Client: Which surface of the target does this antibody Fv cover?

Consultant: It covers an exposed strand edge, with the neighbouring helices and loops, on tRNA(adenine(34)) deaminase from Bacillota. All structures and binding outcomes here are computed, not measured.

Client: These are my sequences, numbered sequentially along each chain.

Target: MNDQEFMGYAIEEAKKAEALGEVPIGAIIVYQGDIIASAFNLREKLQTTSSHAEMLAIDKANETMGSWRLEDCTLYVTLEPCPMCAGAILQSRIARVVYGANDPKAGCAGRYLTY

Starting design: VH: EVQLVESGGGLVQPGRSLRLSCAASGFTSIDLDDHWVRQAPGKGLEWVSGIDAIDGEIGYADSVKGRFIISRDNAKNSLHLQMNSLRVEDTALYYCAKQQLVIERFNSDSPGGQGRVWGQGTTVTVSS VL: QSVLTQPPSVSGAPGQRVTISCTGSSSNSIVRNNVHWYQQLPGTAPKLLIYDNNYRASGVPDRFSGSKSGTSASLAITGLQAEDEADYYCQSHPFGEVVLVFGGGTRLTVL

A model of the two together, with the target as the first chain:
Amino acid sequence: MNDQEFMGYAIEEAKKAEALGEVPIGAIIVYQGDIIASAFNLREKLQTTSSHAEMLAIDKANETMGSWRLEDCTLYVTLEPCPMCAGAILQSRIARVVYGANDPKAGCAGRYLTY
Amino acid sequence: EVQLVESGGGLVQPGRSLRLSCAASGFTSIDLDDHWVRQAPGKGLEWVSGIDAIDGEIGYADSVKGRFIISRDNAKNSLHLQMNSLRVEDTALYYCAKQQLVIERFNSDSPGGQGRVWGQGTTVTVSS
Amino acid sequence: QSVLTQPPSVSGAPGQRVTISCTGSSSNSIVRNNVHWYQQLPGTAPKLLIYDNNYRASGVPDRFSGSKSGTSASLAITGLQAEDEADYYCQSHPFGEVVLVFGGGTRLTVL
Repeated sequence: MNDQEFMGYAIEEAKKAEALGEVPIGAIIVYQGDIIASAFNLREKLQTTSSHAEMLAIDKANETMGSWRLEDCTLYVTLEPCPMCAGAILQSRIARVVYGANDPKAGCAGRYLTY
Repeated sequence: EVQLVESGGGLVQPGRSLRLSCAASGFTSIDLDDHWVRQAPGKGLEWVSGIDAIDGEIGYADSVKGRFIISRDNAKNSLHLQMNSLRVEDTALYYCAKQQLVIERFNSDSPGGQGRVWGQGTTVTVSS
Repeated sequence: QSVLTQPPSVSGAPGQRVTISCTGSSSNSIVRNNVHWYQQLPGTAPKLLIYDNNYRASGVPDRFSGSKSGTSASLAITGLQAEDEADYYCQSHPFGEVVLVFGGGTRLTVL
């Protein structure tokens, strides 16, 4: 299975967010070729700052793996991660992030991850 | 592209010390973990030591524990190995290897994932 | 301290298929860990060949493939060529530990 196929699953999660009137952002986490977590944006429904697709996917992956560490995992997300999510990605030790579209105002893939 | 260059190797007598360094150049991301790996002449690859680049957790192979000290200089983004009480069996080519966080925009031609980056190694010879 | 077990050598004629096994132990099970494969040509640094069990690194021909089943991983080389003569190492990164574990290496001879 390749990046295109996995991004397709992240896009299906984004459609669920869109159906709820949320910003259409979806995320999945992959380990050993298996999807271990899927999530979509729920910030408006849950009224919590942290309910981004990436954050929810990380929490689910932590539960599935029984660990705060997500070493050797890949996160697929439909939009460039913001600084909050980029920090969580780093702290979880996720090895690779593949994102679908740039976010020129809120995204930080090229600017903040070179601290 | 990222390149790793090891330095500090040389010829020393048993019981002496050497300090190895690994410098990264080119466009780099944040390191997740860094490792030293060695290869004795005619032998296979042997892991020596590693460090989690985020929280500083360290591991050592039993064969070097208590004699070798791994460290990072975060300001210079350099990796070091202080090798004390050297023995003949420490003779090897020493490589540094780094795993960095990769964040990239989707490219349908991408094969997925990236492995660790390796240097070309620095030779340590321990001989009387 | 833990090792992955590989056969010390394998051989094949040009055009044939060979496989190299990599087996974990009770102290280093590869069931939950990704396995990577490196090719080392004489006098050179190891080169990543296969990562995350079955993905080919950039520039690696599709006659190289990896697989993992249970406690064993395998590197397969089809259409064997003279330039494939090298040492091959498997490597795992045990989940949650600051360690790399290498196999003992396999020397491939092309007859």

How does light N33Q fare against the start?

Consultant: About equally, by prediction. Light Asn33, in CDR-L1, only grazes target Tyr31 and Gln32. The glutamine hydrogen-bonds to Gln32 through its backbone, while heavy Arg105 loses a bond to the backbone of target Gly100. The start remains the running best.

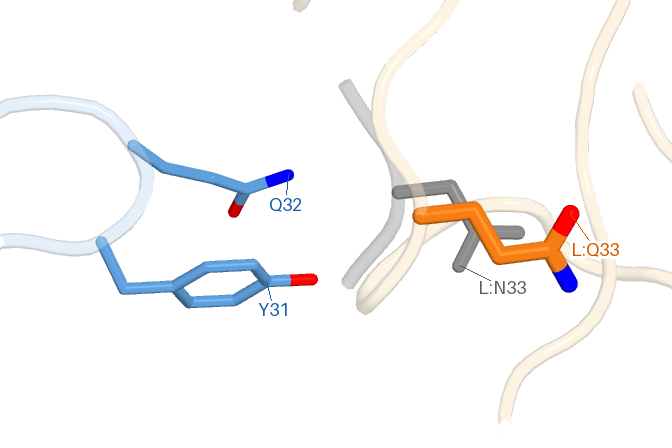
Light N33Q beside target Tyr31 and Gln32, with the old side chain gray, the new one orange and target residues blue. Here and below, any dashes link polar atoms that lie close in one sampled model; the text goes by what most predictions agree on, which may be fewer bonds.

Client: Does heavy E104I push affinity up or down?

Consultant: Neither way, in the model. This CDR-H3 residue pairs backbone to backbone with target Val97 and Tyr99. Isoleucine keeps that pairing and trades a salt bridge with target Arg96 for packing against Val98, apparently an even exchange.

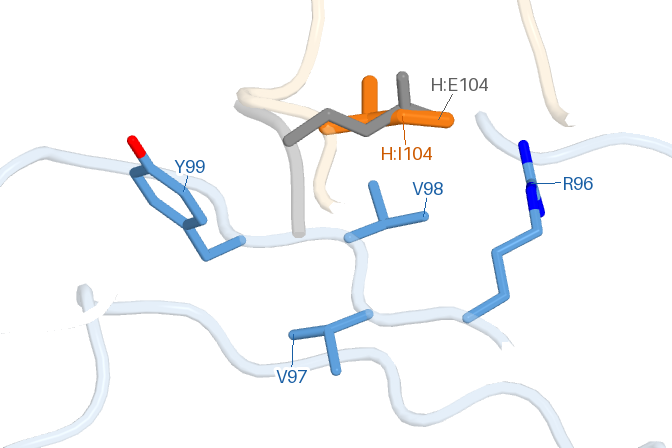
Heavy E104I with target Arg96 through Tyr99.

Client: Can I order light R32I without losing binding?

Consultant: Yes, binding is predicted to hold steady. The arginine's hydrogen bond to the backbone of target Met65 goes, but this residue's own backbone still bonds to target Tyr31 and Gln32, so the side chain seems dispensable. The running best is unchanged.

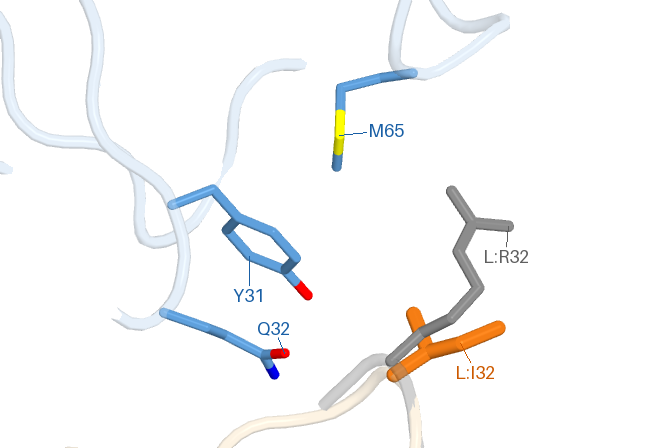
Light R32I with target Tyr31, Gln32 and Met65.

Client: How does the heavy L32N mutant compare?

Consultant: It is predicted to fare worse. The CDR-H1 leucine rests against target Ala95, whereas asparagine only brushes Leu90, Arg93 and Ile94. Heavy Ile30 also loses target Leu113. A polar amide probably suits this largely hydrophobic patch poorly.

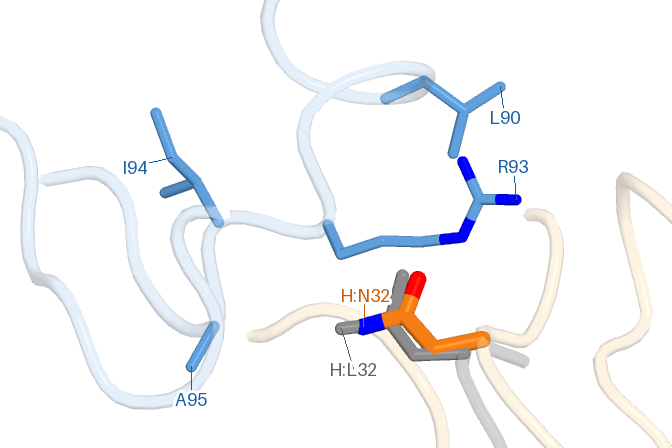
Heavy L32N with target Leu90, Arg93, Ile94 and Ala95.

Client: Which way does heavy E104M move affinity?

Consultant: Neither direction, the prediction suggests. Like isoleucine, methionine keeps the strand pairing, reaches target Val98 and gives up the Arg96 salt bridge. Heavy Asp52 also loses its bridge to target Arg69.

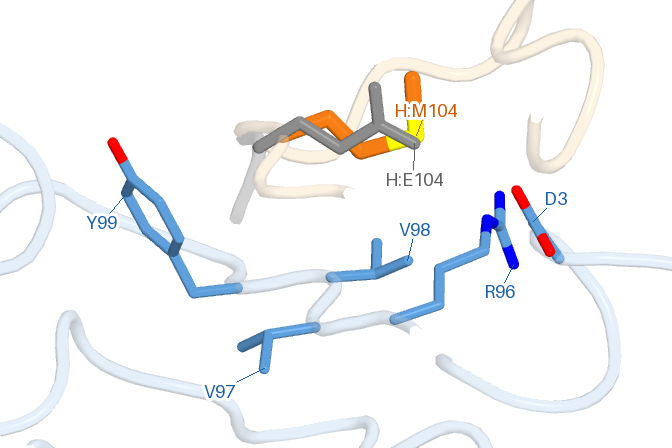
Heavy E104M with target Asp3 and Arg96 through Tyr99.

Client: Is heavy I54Y safe to order?

Consultant: No, predicted binding drops. The CDR-H2 isoleucine lies against target Leu90 and Arg93. Tyrosine keeps both and adds packing and a hydrogen bond with Gln91, so the contacts don't explain the decline.

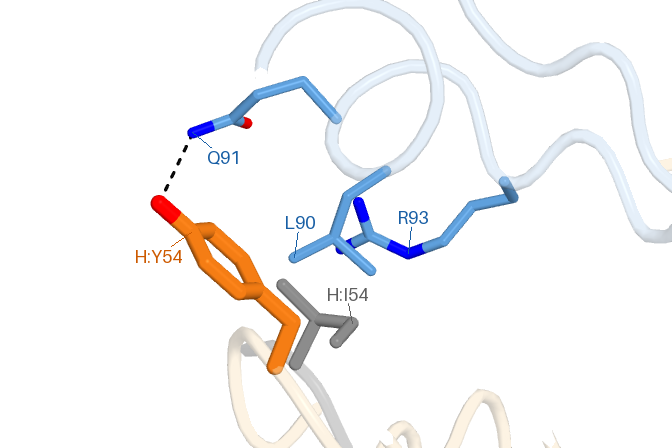
Heavy I54Y with target Leu90, Gln91 and Arg93.

Client: How does heavy R105K + heavy F106I + light Y55L fare?

Consultant: Better in the prediction, and it becomes the running best. Heavy Lys105 lies against target Tyr99 and Gly100, giving up the arginine's contacts with Ala101 and Asn102 and its bond to Gly100. Heavy Ile106 keeps the phenylalanine's packing with target Asp3, Gln4, Met7 and Val98, and its backbone bond to Tyr99. Light position 55 makes no steady contact either way. Heavy Asn107 gains a hydrogen bond to target Gln4, while heavy Asp52 loses target Arg69. No single edit can take the credit.

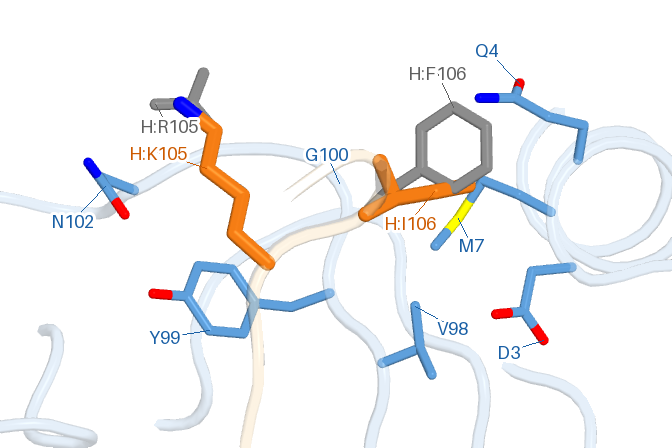
Heavy R105K + F106I with target Asp3, Gln4, Met7, Val98, Tyr99, Gly100 and Asn102.

Client: Does heavy E104V send affinity up or down?

Consultant: Up, as modelled, and the edit is carried forward. Valine keeps the strand pairing and swaps the target Arg96 salt bridge for Val98 packing. Light Leu55 now meets target Arg96 and light Asn34 bonds to target Asp72, though some packing elsewhere is lost. Valine suits strands, but isoleucine and methionine make the same local contacts without benefit in the starting design. Either its smaller size or the changed background could explain the difference.

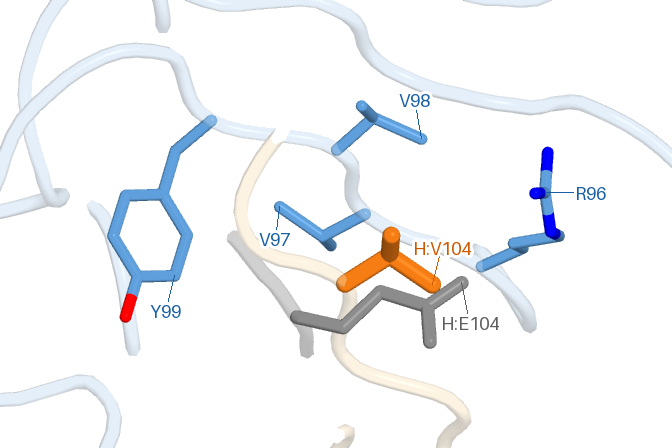
Heavy E104V with target Arg96 through Tyr99.

Client: Can I order heavy T28I + light D52N + light F95Y without worry?

Consultant: No, binding is expected to fall. Heavy 28 and light 52 only skim the target before and after. In CDR-L3, Phe95 sits against target Tyr31, Glu71 and Asp72. Tyrosine keeps Glu71 but shifts to Met65 and Arg69, bonding to the latter's backbone, and light Asn34 loses its backbone bond to target Asp72. That shift may be the cost, though it isn't isolated.

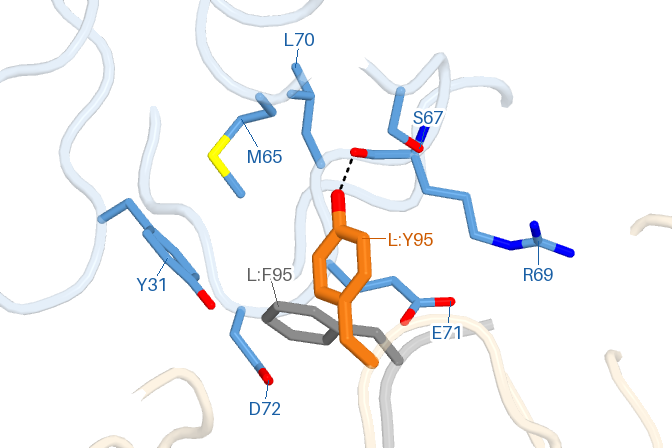
Light F95Y with target Tyr31, Met65, Arg69, Glu71 and Asp72.

Client: How does light N33T compare with the running best?

Consultant: It is predicted to do worse. Neither side chain makes much contact, but light Asn34 loses its bonds to target Asp72, and light Leu55 leaves target Arg96. These indirect losses seem to outweigh new contacts from heavy Thr28 and light Phe95.

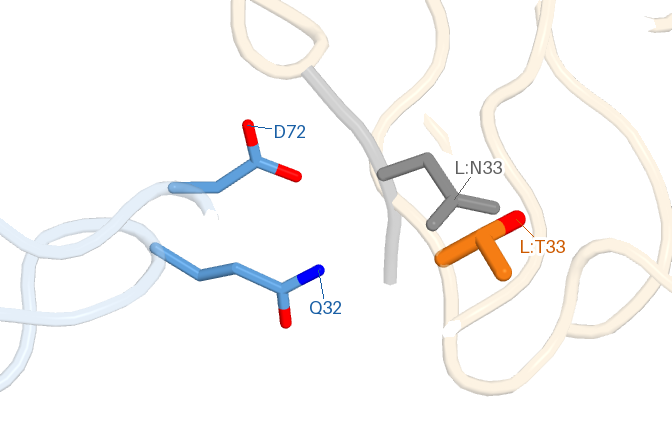
Light N33T with target Gln32 and Asp72.

Client: What does heavy I30Q + L101D + K105F do to affinity?

Consultant: Predicted affinity falls steeply. In the running best, heavy Ile30 covers target Leu90 and Leu113, heavy Leu101 covers target Leu90 and Ala95, and heavy Lys105 meets target Tyr99 and Asn102. The mutant cannot be placed reliably, so its contacts are unknown. Putting an amide and a charge on a hydrophobic patch is a plausible cause, but the phenylalanine may contribute.

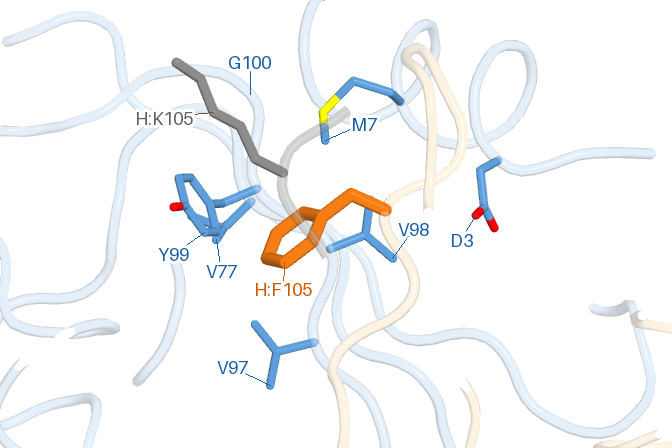
Heavy K105F, laid onto the earlier design's pose, with target Asp3, Met7, Val77 and Val97 through Gly100.

Client: Would ordering heavy I106F + light R32I + light N33F preserve binding?

Consultant: No, a large drop is predicted. Heavy Phe106 keeps target Gln4, Met7, Val98 and the Tyr99 bond, but loses Asp3 and Gly100. Light Ile32 still bonds through its backbone, and light Phe33 stays marginal. Elsewhere, heavy Leu32 leaves target Ala95, light Leu55 leaves target Arg96, and light Asn34 loses its backbone bond to target Asp72. R32I alone is neutral in the starting design, but the blame here can't be divided.

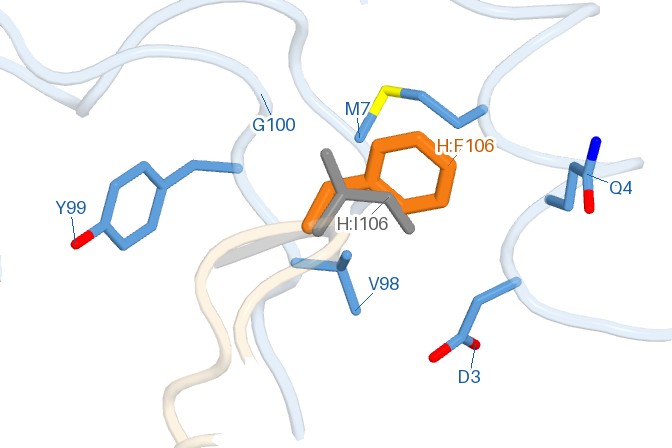
Heavy I106F with target Asp3, Gln4, Met7 and Val98 through Gly100.

Client: How does heavy I30V + heavy V102I + light V31G fare?

Consultant: About equally in the model, so the running best stays. Heavy Val30 retains target Leu90 and Leu113, adding a backbone bond to Leu113. Heavy Ile102 retains the pairing with target Ala95 and Val97 and the packing against Arg96. Light Gly31 bonds through its backbone to target Gln32, which valine only grazes. Swaps among similar branched side chains appear tolerated at these heavy positions.

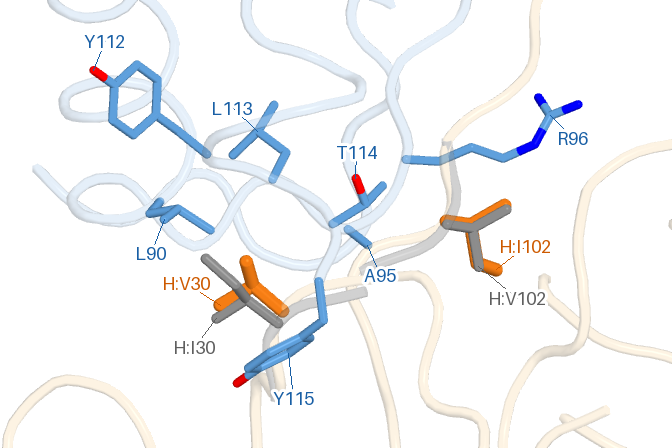
Heavy I30V + V102I with target Leu90, Ala95, Arg96 and Leu113.

Client: Does heavy S29N + heavy V104T + light G96L raise or lower affinity?

Consultant: It lowers predicted affinity sharply. Heavy 29 has no steady contact either way. Heavy Thr104 keeps the strand pairing but loses target Val98, perhaps because a hydroxyl replaces a methyl. Light Leu96 leans on target Arg69 and lacks the glycine's backbone bond to Glu71, which may need glycine's flexibility. Either change could matter.

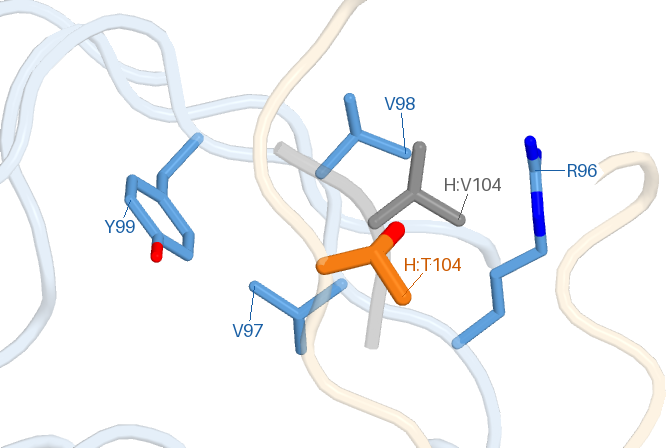
Heavy V104T with target Arg96 through Tyr99.

Client: Which design is best overall?

Consultant: The one carrying heavy E104V + R105K + F106I and light Y55L. It is predicted to bind far better than the start, with a confidently modelled interface.

Final design: VH: EVQLVESGGGLVQPGRSLRLSCAASGFTSIDLDDHWVRQAPGKGLEWVSGIDAIDGEIGYADSVKGRFIISRDNAKNSLHLQMNSLRVEDTALYYCAKQQLVIVKINSDSPGGQGRVWGQGTTVTVSS VL: QSVLTQPPSVSGAPGQRVTISCTGSSSNSIVRNNVHWYQQLPGTAPKLLIYDNNLRASGVPDRFSGSKSGTSASLAITGLQAEDEADYYCQSHPFGEVVLVFGGGTRLTVL

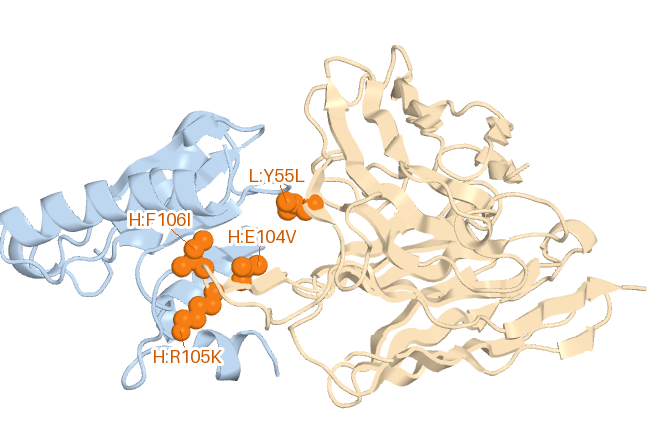
The final complex, with the target pale blue, the binder pale orange and side chains that differ from the start as orange spheres.

Client: What does this target want from a binder?

Consultant: The predictions favor a CDR-H3 that pairs with the backbone of target Ala95, Val97 and Tyr99 through heavy 102, 104 and 106. Branched hydrophobic side chains suit those positions, with valine at 104 against target Val98.

They also favor aliphatic residues at heavy 30, 32, 54 and 101 over target Leu90, Ala95 and Leu113. Acidic heavy 52, 55 and 57 face target Arg93 and Arg69, though no edit tests them. On the light chain, the favored arrangement has Asn34, Phe95 and Gly96 at target Glu71 and Asp72, and light Leu55 on target Arg96.

They disfavor polar residues on the hydrophobic patch, tyrosine at heavy 54, and changes that loosen light Asn34 from target Asp72. Extra contacts alone do not guarantee better predicted binding.